Mutating a minibinder against a hemerythrin-like domain-containing protein

Target, a hemerythrin-like domain-containing protein: MMWKEKYKIGVPLVDQQHEELFKRVSEFIQTVQKKGIWTEKLDKVKETMAFMQEYVVVHFHDEEVYQEEVEYPERESHKQDHTQFKEAVGNYVNRFKEEGYSEELVQEFSGKLVAWLIMHVAAKDQKIGEYVDAQERGEL

Starting binder: QHDSDEEIEEALEEAWEAMEDLEDALDEYIDPIREGEDSEEGWEDLEEAVEEFLKKLKKFFKARR

Co-folded model of the target and the binder:
């Protein structure tokens, strides 16, 4: 998955954070997909887990603050999506602690990251961009 | 075993093709949304493309084992 300028929603801080998320998830997927010794991939897997736990909390907060500031109509539903994803990441962290970093569990996690990146970050957030564009045009 | 290597390469090619289809579906979704249109069909197409990609990716990982 490659970041494209078309994925920007027009909110500089959010766009910067979305690009970083896209880069990190794409690098993670490439690492998991490469042929090679599994133990050599574990450092990247652990790095990505730490990144996701810390960065999504910061990103979701910044985005939610922005949505409140502009009075985005679907901001409450969007917060619920963020909560569900944070819980899903937390569940994977617990499973990794209990089961270890098995290749199957990491592959399952990578699928969830891709689905979320596309459906929430790249697709669903486009409606925030359209809302802000409409406000700037003076449309209700 | 050498059939296994061919199976792995085929699964990787299918996953790559599904990734390209997913990127196309995303591109097609974004345009109407940014013009203020409701694209329920576009969203459903995107969901389907994501599901197909995940299915192919899972097949690739299973074949590689």
């Amino acid at each position: 998955m490659m970041w494209k300028e078309k994925y920007k929603i027009g909110v500089p801080l959010v766009d910067q954070q979305h690009e970083e998320l896209f880069k990190r998830v794409s690098e993670f997927i490439q690492t998991v997909q490469k042929k090679g010794i599994w133990t050599e991939k574990l450092d990247k897997v652990k790095e990505t887990m730490a990144f996701m736990q810390e960065y999504v909390v910061v990103h979701f907060h910044d985005e939610e603050v922005y949505q409140e500031e502009v009075e985005y109509p679907e901001r409450e539903s969007h917060k619920q999506d963020h909560t569900q994803f944070k819980e899903a990441v937390g569940n994977y962290v617990n499973r990794f602690k209990e089961e270890g970093y098995s290749e199957e569990l990491v592959q399952e996690f990578s699928g969830k990251l891709v689905a979320w990146l596309i459906m929430h970050v790249a697709a669903k957030d486009q409606k925030i961009g359209e809302y802000v564009d409409a406000q700037e045009r003076g449309e209700l | 075993q050498h059939d296994s290597d061919e199976e792995i390469e085929e699964a990787l090619e299918e996953a790559w093709e599904a990734m390209e289809d997913l990127e196309d579906a995303l591109d097609e979704y974004i345009d109407p949304i940014r013009e203020g249109e409701d694209s329920e069909e576009g969203w459903e197409d995107l969901e389907e493309a994501v599901e197909e990609f995940l299915k192919k990716l899972k097949k690739f990982f299973k074949a590689r084992r």

All structures and binding outcomes here were computed, not measured.

1. The first candidate mutated the binder's isoleucine 33 to glutamine, leucine 46 to lysine and phenylalanine 53 to serine, and it was predicted to bind far worse than the starting design, which remained the baseline. Binder Ile33, in helix 1, had rested against the target's Gln126 and Lys127. In helix 2, Leu46 had covered target Ile118 and Met119, and Phe53 had met target Val114. The variant could not be placed reliably on the target. Trading three hydrophobic side chains for polar ones probably removed too much packing, though their separate effects were unknown.

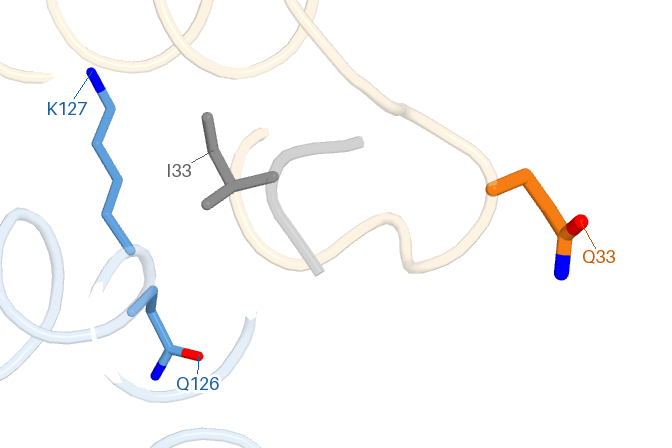
Isoleucine 33 to glutamine, overlaid on the baseline pose, with the old side chain gray, the new one orange, and target Gln126 and Lys127 blue. Throughout, dashed lines are the polar contacts of just the one model drawn; the description keeps to bonds found in a majority of the models.

2. With leucine 26 to methionine, isoleucine 33 to asparagine and glycine 36 to phenylalanine, modelled binding was much weaker than the baseline's. Leu26, in the binder's first helix, had nestled among target Tyr7, Ala122 and Ala123, while loop residue Gly36 only grazed target Glu130. No dependable complex emerged to show the new contacts. A more flexible side chain at 26, a polar one at 33 or a bulky ring in the loop could each have contributed.

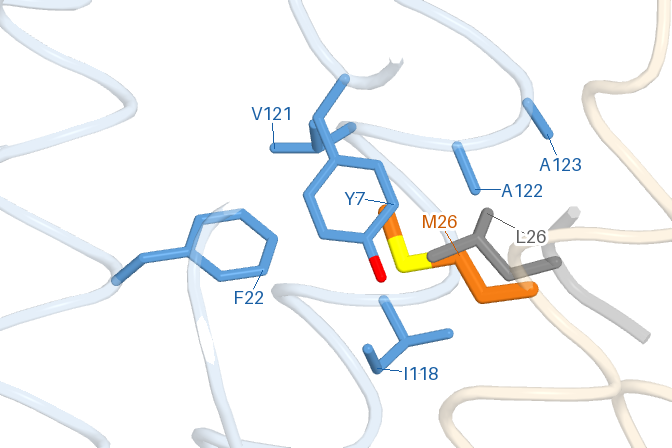
Leucine 26 to methionine, with target residues including Tyr7, Ala122 and Ala123.

3. Introducing leucine 26 to isoleucine and leucine 46 to glutamate gave a steep decline in predicted binding. The binding mode became uncertain, so the explanation rested on the old contacts. Glutamate would have brought a charge against the target's nonpolar Ile118 and Met119, where shedding its water would be costly. Isoleucine branches closer to the backbone than leucine and may also have fitted less well beside target Tyr7.

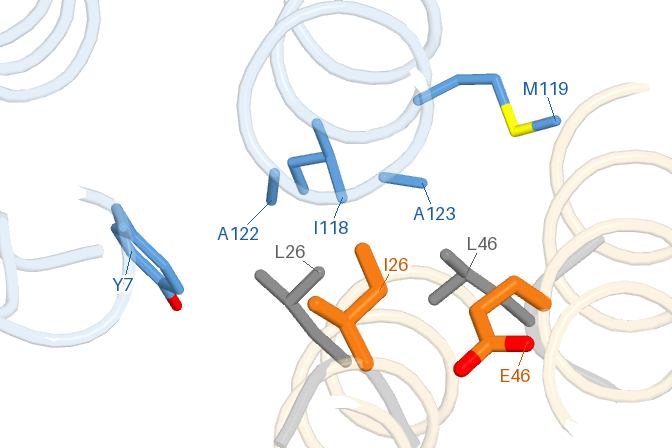
Leucine 26 to isoleucine and leucine 46 to glutamate, with target Tyr7, Ile118, Met119, Ala122 and Ala123.

4. Isoleucine 30 to leucine, arginine 34 to alanine and glutamate 47 to leucine made for a far worse predicted binder. On the binder's first helix, Ile30 had touched target Lys6, Tyr7 and Gln126, and Arg34 had hydrogen-bonded to target Gln126 and the Lys8 backbone. Glu47, on its second helix, had lain against target Met119. The variant had no trustworthy pose. Alanine cannot make arginine's side-chain hydrogen bonds, which was one plausible cause among the three mutations.

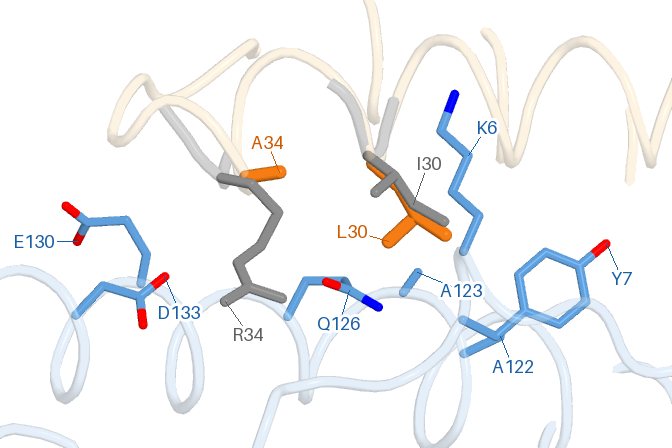
Isoleucine 30 to leucine and arginine 34 to alanine, overlaid on the baseline pose near target Lys6, Tyr7, Gln126 and Asp133.

5. For isoleucine 33 to methionine plus arginine 34 to tryptophan, computed affinity declined relative to the baseline. Binder Met33 kept the contact with target Gln126 but exchanged Lys127 for Glu130. Trp34 still hydrogen-bonded to target Gln126 and lay across Gly129, Glu130 and Asp133, but the bond to the target's Lys8 backbone was gone. Packing against target Lys6 also passed from binder Ile30 to Asp27. A neutral ring may have suited this acidic patch less well than arginine did.

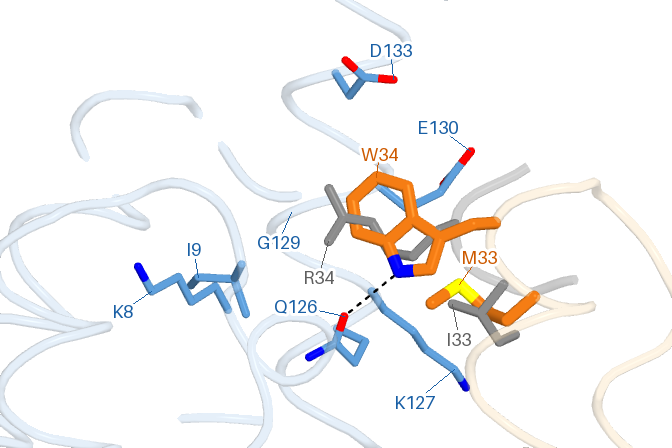
Arginine 34 to tryptophan and isoleucine 33 to methionine, with target residues including Lys8, Gln126, Glu130 and Asp133.

6. Against the baseline, phenylalanine 53 to methionine likely tied on predicted binding, and it was not kept. The binder's Phe53 ring had leaned on target Val114, whereas methionine found no consistent partner. That contact therefore seemed dispensable, at least while the position stayed hydrophobic.

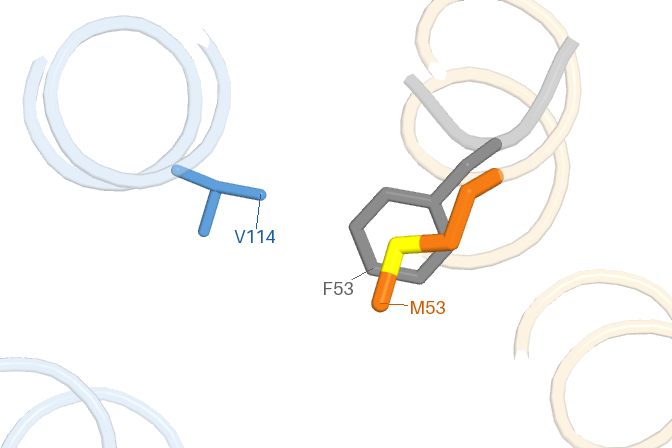
Phenylalanine 53 to methionine, with target Val114.

7. The candidate carrying serine 39 to aspartate and glutamate 47 to arginine was predicted to bind better, and it became the baseline. Position 39, in the binder's loop, had no stable target contact before or after, and Arg47 lay against target Met119 just as glutamate had. The contacts did not explain the gain. Longer-range electrostatics or a steadier loop were possibilities, but neither mutation was tested alone.

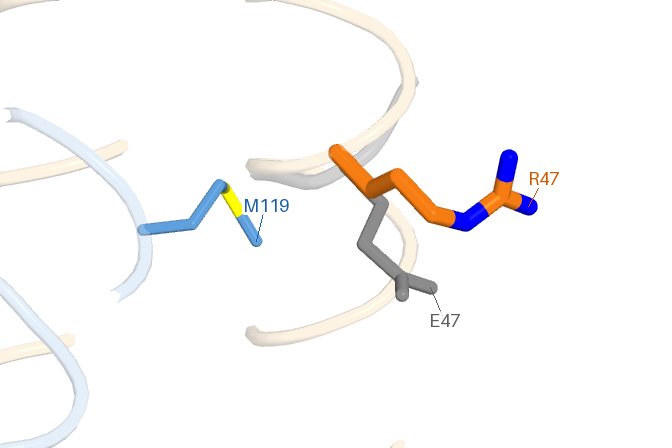
Glutamate 47 to arginine, with target Met119.

8. With leucine 46 to alanine and leucine 54 to alanine, modelled binding was far weaker than the new baseline's. Both leucines belonged to the binder's second helix, Leu46 meeting target Ile118 and Met119, and Leu54 meeting target Gly111 and Val114. No reliable placement was found for the variant. Alanine is uncharged and favors helices, so the likely problem was lost hydrophobic bulk, whether at the interface or between the binder's own helices.

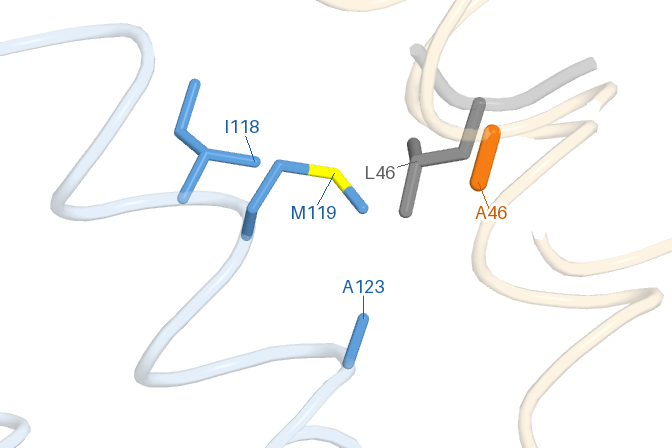
Leucine 46 to alanine, with target Ile118, Met119 and Ala123.

9. Introducing arginine 65 to glutamine produced no real shift in predicted binding, and the baseline stood. Arg65, the binder's last residue, had formed a salt bridge with target Glu104, while glutamine only brushed target Glu103 and Gln107. Ion pairs at a mobile chain end often contribute little because water competes for both charges, which may have been the case here.

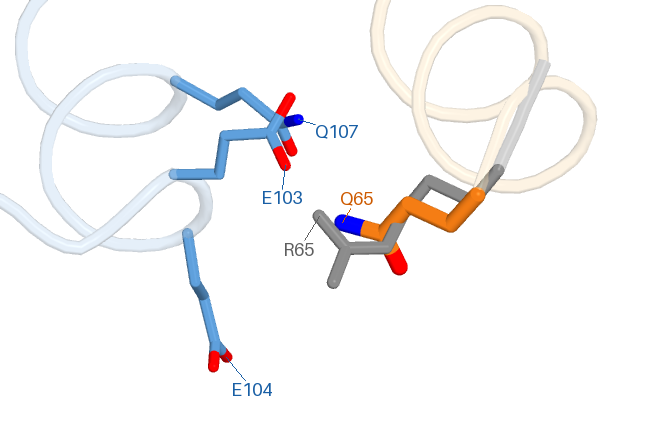
Arginine 65 to glutamine, with target Glu103, Glu104 and Gln107.

10. Leucine 12 to tyrosine made for a better predicted binder and was carried forward. Neither side chain at this helix 1 position held a contact with the target, and the differences appeared near the binder's C-terminus. There, Phe61 gained a contact with target Glu103, and binder Arg64 settled against target Lys34 while losing its salt bridge to Glu103. Tyrosine may have adjusted how the binder's helices sat together, but no direct contact accounted for the improvement.

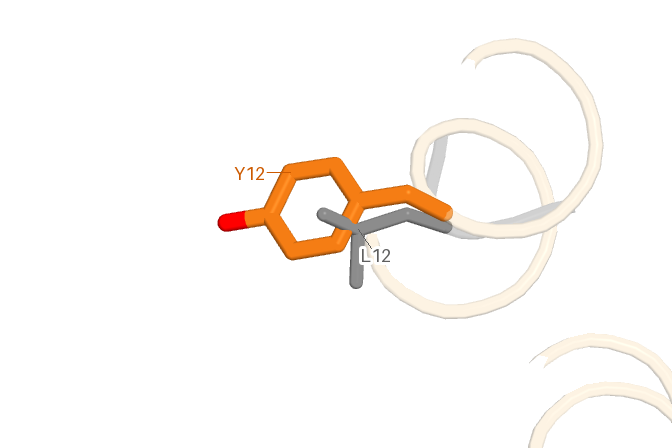
Leucine 12 to tyrosine, with no target residue near enough to be drawn.

11. For glycine 36 to leucine, computed affinity fell far below the baseline's. Binder Gly36 had only skimmed target Glu130, yet this single mutation left the complex without a convincing pose. Glycine can adopt backbone angles that are strained for other residues, so it may have been needed for the turn between the helices. A lack of room for a side chain was also possible, and either reading fitted the phenylalanine in candidate 2.

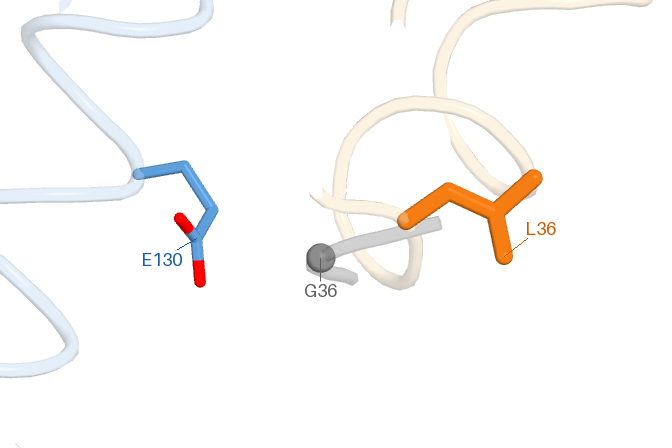
Glycine 36 to leucine, overlaid on the baseline pose beside target Glu130.

12. Against the baseline, glutamate 35 to phenylalanine with leucine 57 to threonine likely lost on predicted binding. At the end of the binder's first helix, Glu35 had made glancing contact with target Glu130, and phenylalanine made none that lasted. Leu57, in its second helix, had sat against target Gln33, whereas threonine scarcely reached Gln33 and Gln107. Binder Arg34 also lost a hydrogen bond to the target's Gly129 backbone. Thinner packing at 57 and a disturbance beside Arg34 were both reasonable explanations.

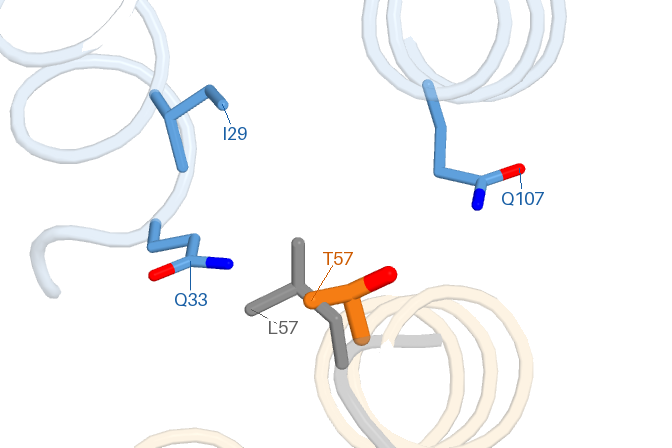
Leucine 57 to threonine, with target Ile29, Gln33 and Gln107.

13. The candidate combining glycine 36 to glutamate, leucine 46 to glutamine and phenylalanine 60 to arginine was predicted to bind far worse. Phe60, late in the binder's second helix, had contacted target Gln33, but the variant's placement was too uncertain to show what arginine did there. The other mutations removed the loop glycine and put a polar amide opposite target Ile118 and Met119. Both echoed earlier losses, so this result said little about position 60 itself.

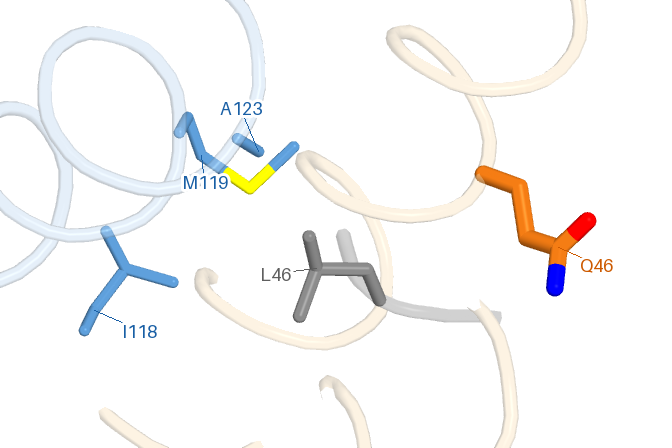
Leucine 46 to glutamine, overlaid on the baseline pose with target Ile118, Met119 and Ala123.

14. With arginine 34 to lysine alone, modelled binding was weaker than the baseline's. In this baseline, binder Arg34 hydrogen-bonded to the target's Gln126 and to the backbone of Lys8, Ile9 and Gly129, and it formed a salt bridge with target Asp133. Lysine bonded only to the target's Lys6 and Lys8 backbone, and a new salt bridge from binder Asp38 to target Lys127 did not make up the difference. Since the charge was unchanged, the advantage probably lay in arginine's broad guanidinium group, which donates hydrogen bonds in several directions.

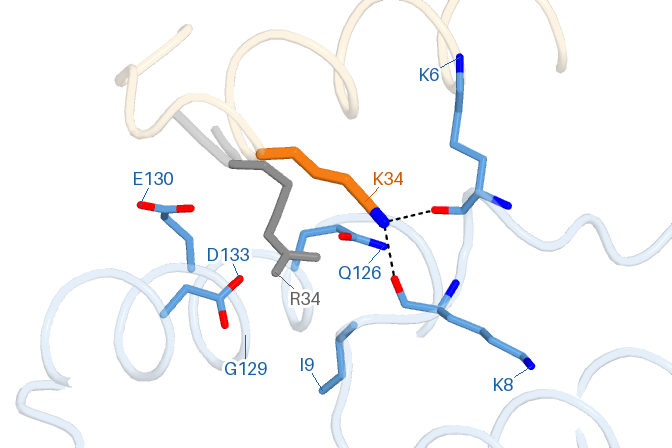
Arginine 34 to lysine, with target residues including Lys6, Lys8, Ile9, Gln126, Gly129 and Asp133.

15. Introducing arginine 65 to asparagine left predicted binding about level, so arginine stayed. By now binder Arg65 only grazed target Glu103, and asparagine made similarly faint contact with target Lys41 and Glu103. Binder Arg64 lost its hydrogen bond to the target's Lys34 backbone at no evident cost. As in candidate 9, polar contacts at this tip seemed to matter little.

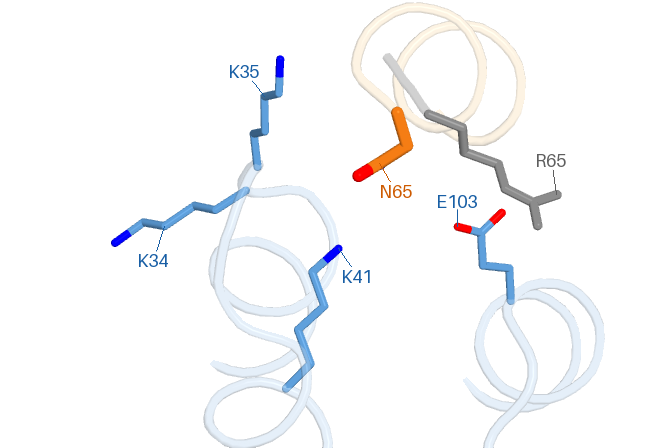
Arginine 65 to asparagine, with target Lys34, Lys35, Lys41 and Glu103.

16. Valine 50 to leucine, phenylalanine 60 to leucine and arginine 64 to isoleucine made for a better predicted binder, and all three helix 2 mutations were kept. Leu50 retained valine's contacts with target Ala115 and Met119, though not Ile118, and binder Leu60 still met target Gln33. Ile64 gave up arginine's hydrogen bonds to the target's Val32, Gln33 and Lys34 backbone and its contact with Lys35, but stayed against Gln33 and Lys34. It also removed a positive charge near target Lys41. Elsewhere, binder Ile8 reached target Lys35, binder Lys58 reached target Gln107, and binder Asp38 formed a salt bridge with target Lys127. Reduced repulsion and leucine's greater helix preference over valine may have helped, but no single mutation could be credited.

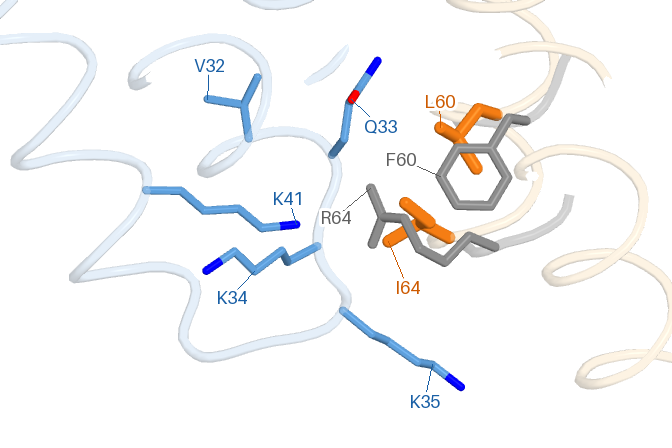
Arginine 64 to isoleucine and phenylalanine 60 to leucine, with target Val32, Gln33, Lys34, Lys35 and Lys41.

Candidate 16 was the best design overall, with a confidently modelled interface and far better predicted binding than the start. It carried leucine 12 to tyrosine, serine 39 to aspartate, glutamate 47 to arginine, valine 50 to leucine, phenylalanine 60 to leucine and arginine 64 to isoleucine.

Final binder: QHDSDEEIEEAYEEAWEAMEDLEDALDEYIDPIREGEDDEEGWEDLREALEEFLKKLKKLFKAIR

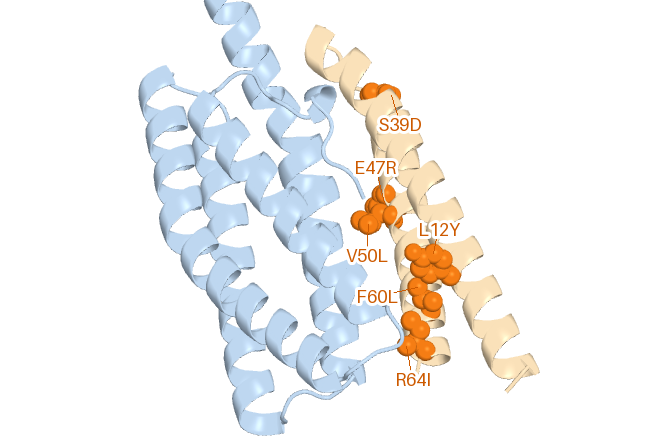
The whole final complex, with the target pale blue, the binder pale orange and the side chains that differ from the start as orange spheres.

For this target, the predictions favored a hydrophobic face spread over both binder helices. On the first, Leu26, Ile30 and Ile33 covered the target's surface around Tyr7, Ala122, Ala123 and Gln126. On the second, Leu46, Leu50 and Leu54 followed the target helix from Gly111 to Met119, while binder Leu57, Leu60, Phe61 and Ile64 gathered around target Val32, Gln33 and Lys34. Sizeable nonpolar side chains looked best along this face, although that evidence came from combined mutations and Phe61 was never varied. Single mutations supported three binder choices directly: arginine at 34 for its hydrogen-bond network, glycine at 36 in the loop, and tyrosine at 12 away from the interface. Asp39 and Arg47 were favored as a pair, while position 53 tolerated methionine and position 65 tolerated neutral amides.

The predictions argued against replacing binder Arg34, even with lysine, and against adding a side chain at Gly36. Every candidate with a charged, polar or small residue at 46 fared far worse, always alongside other mutations. A positive charge close to the target's Lys41 was, more tentatively, also something to avoid.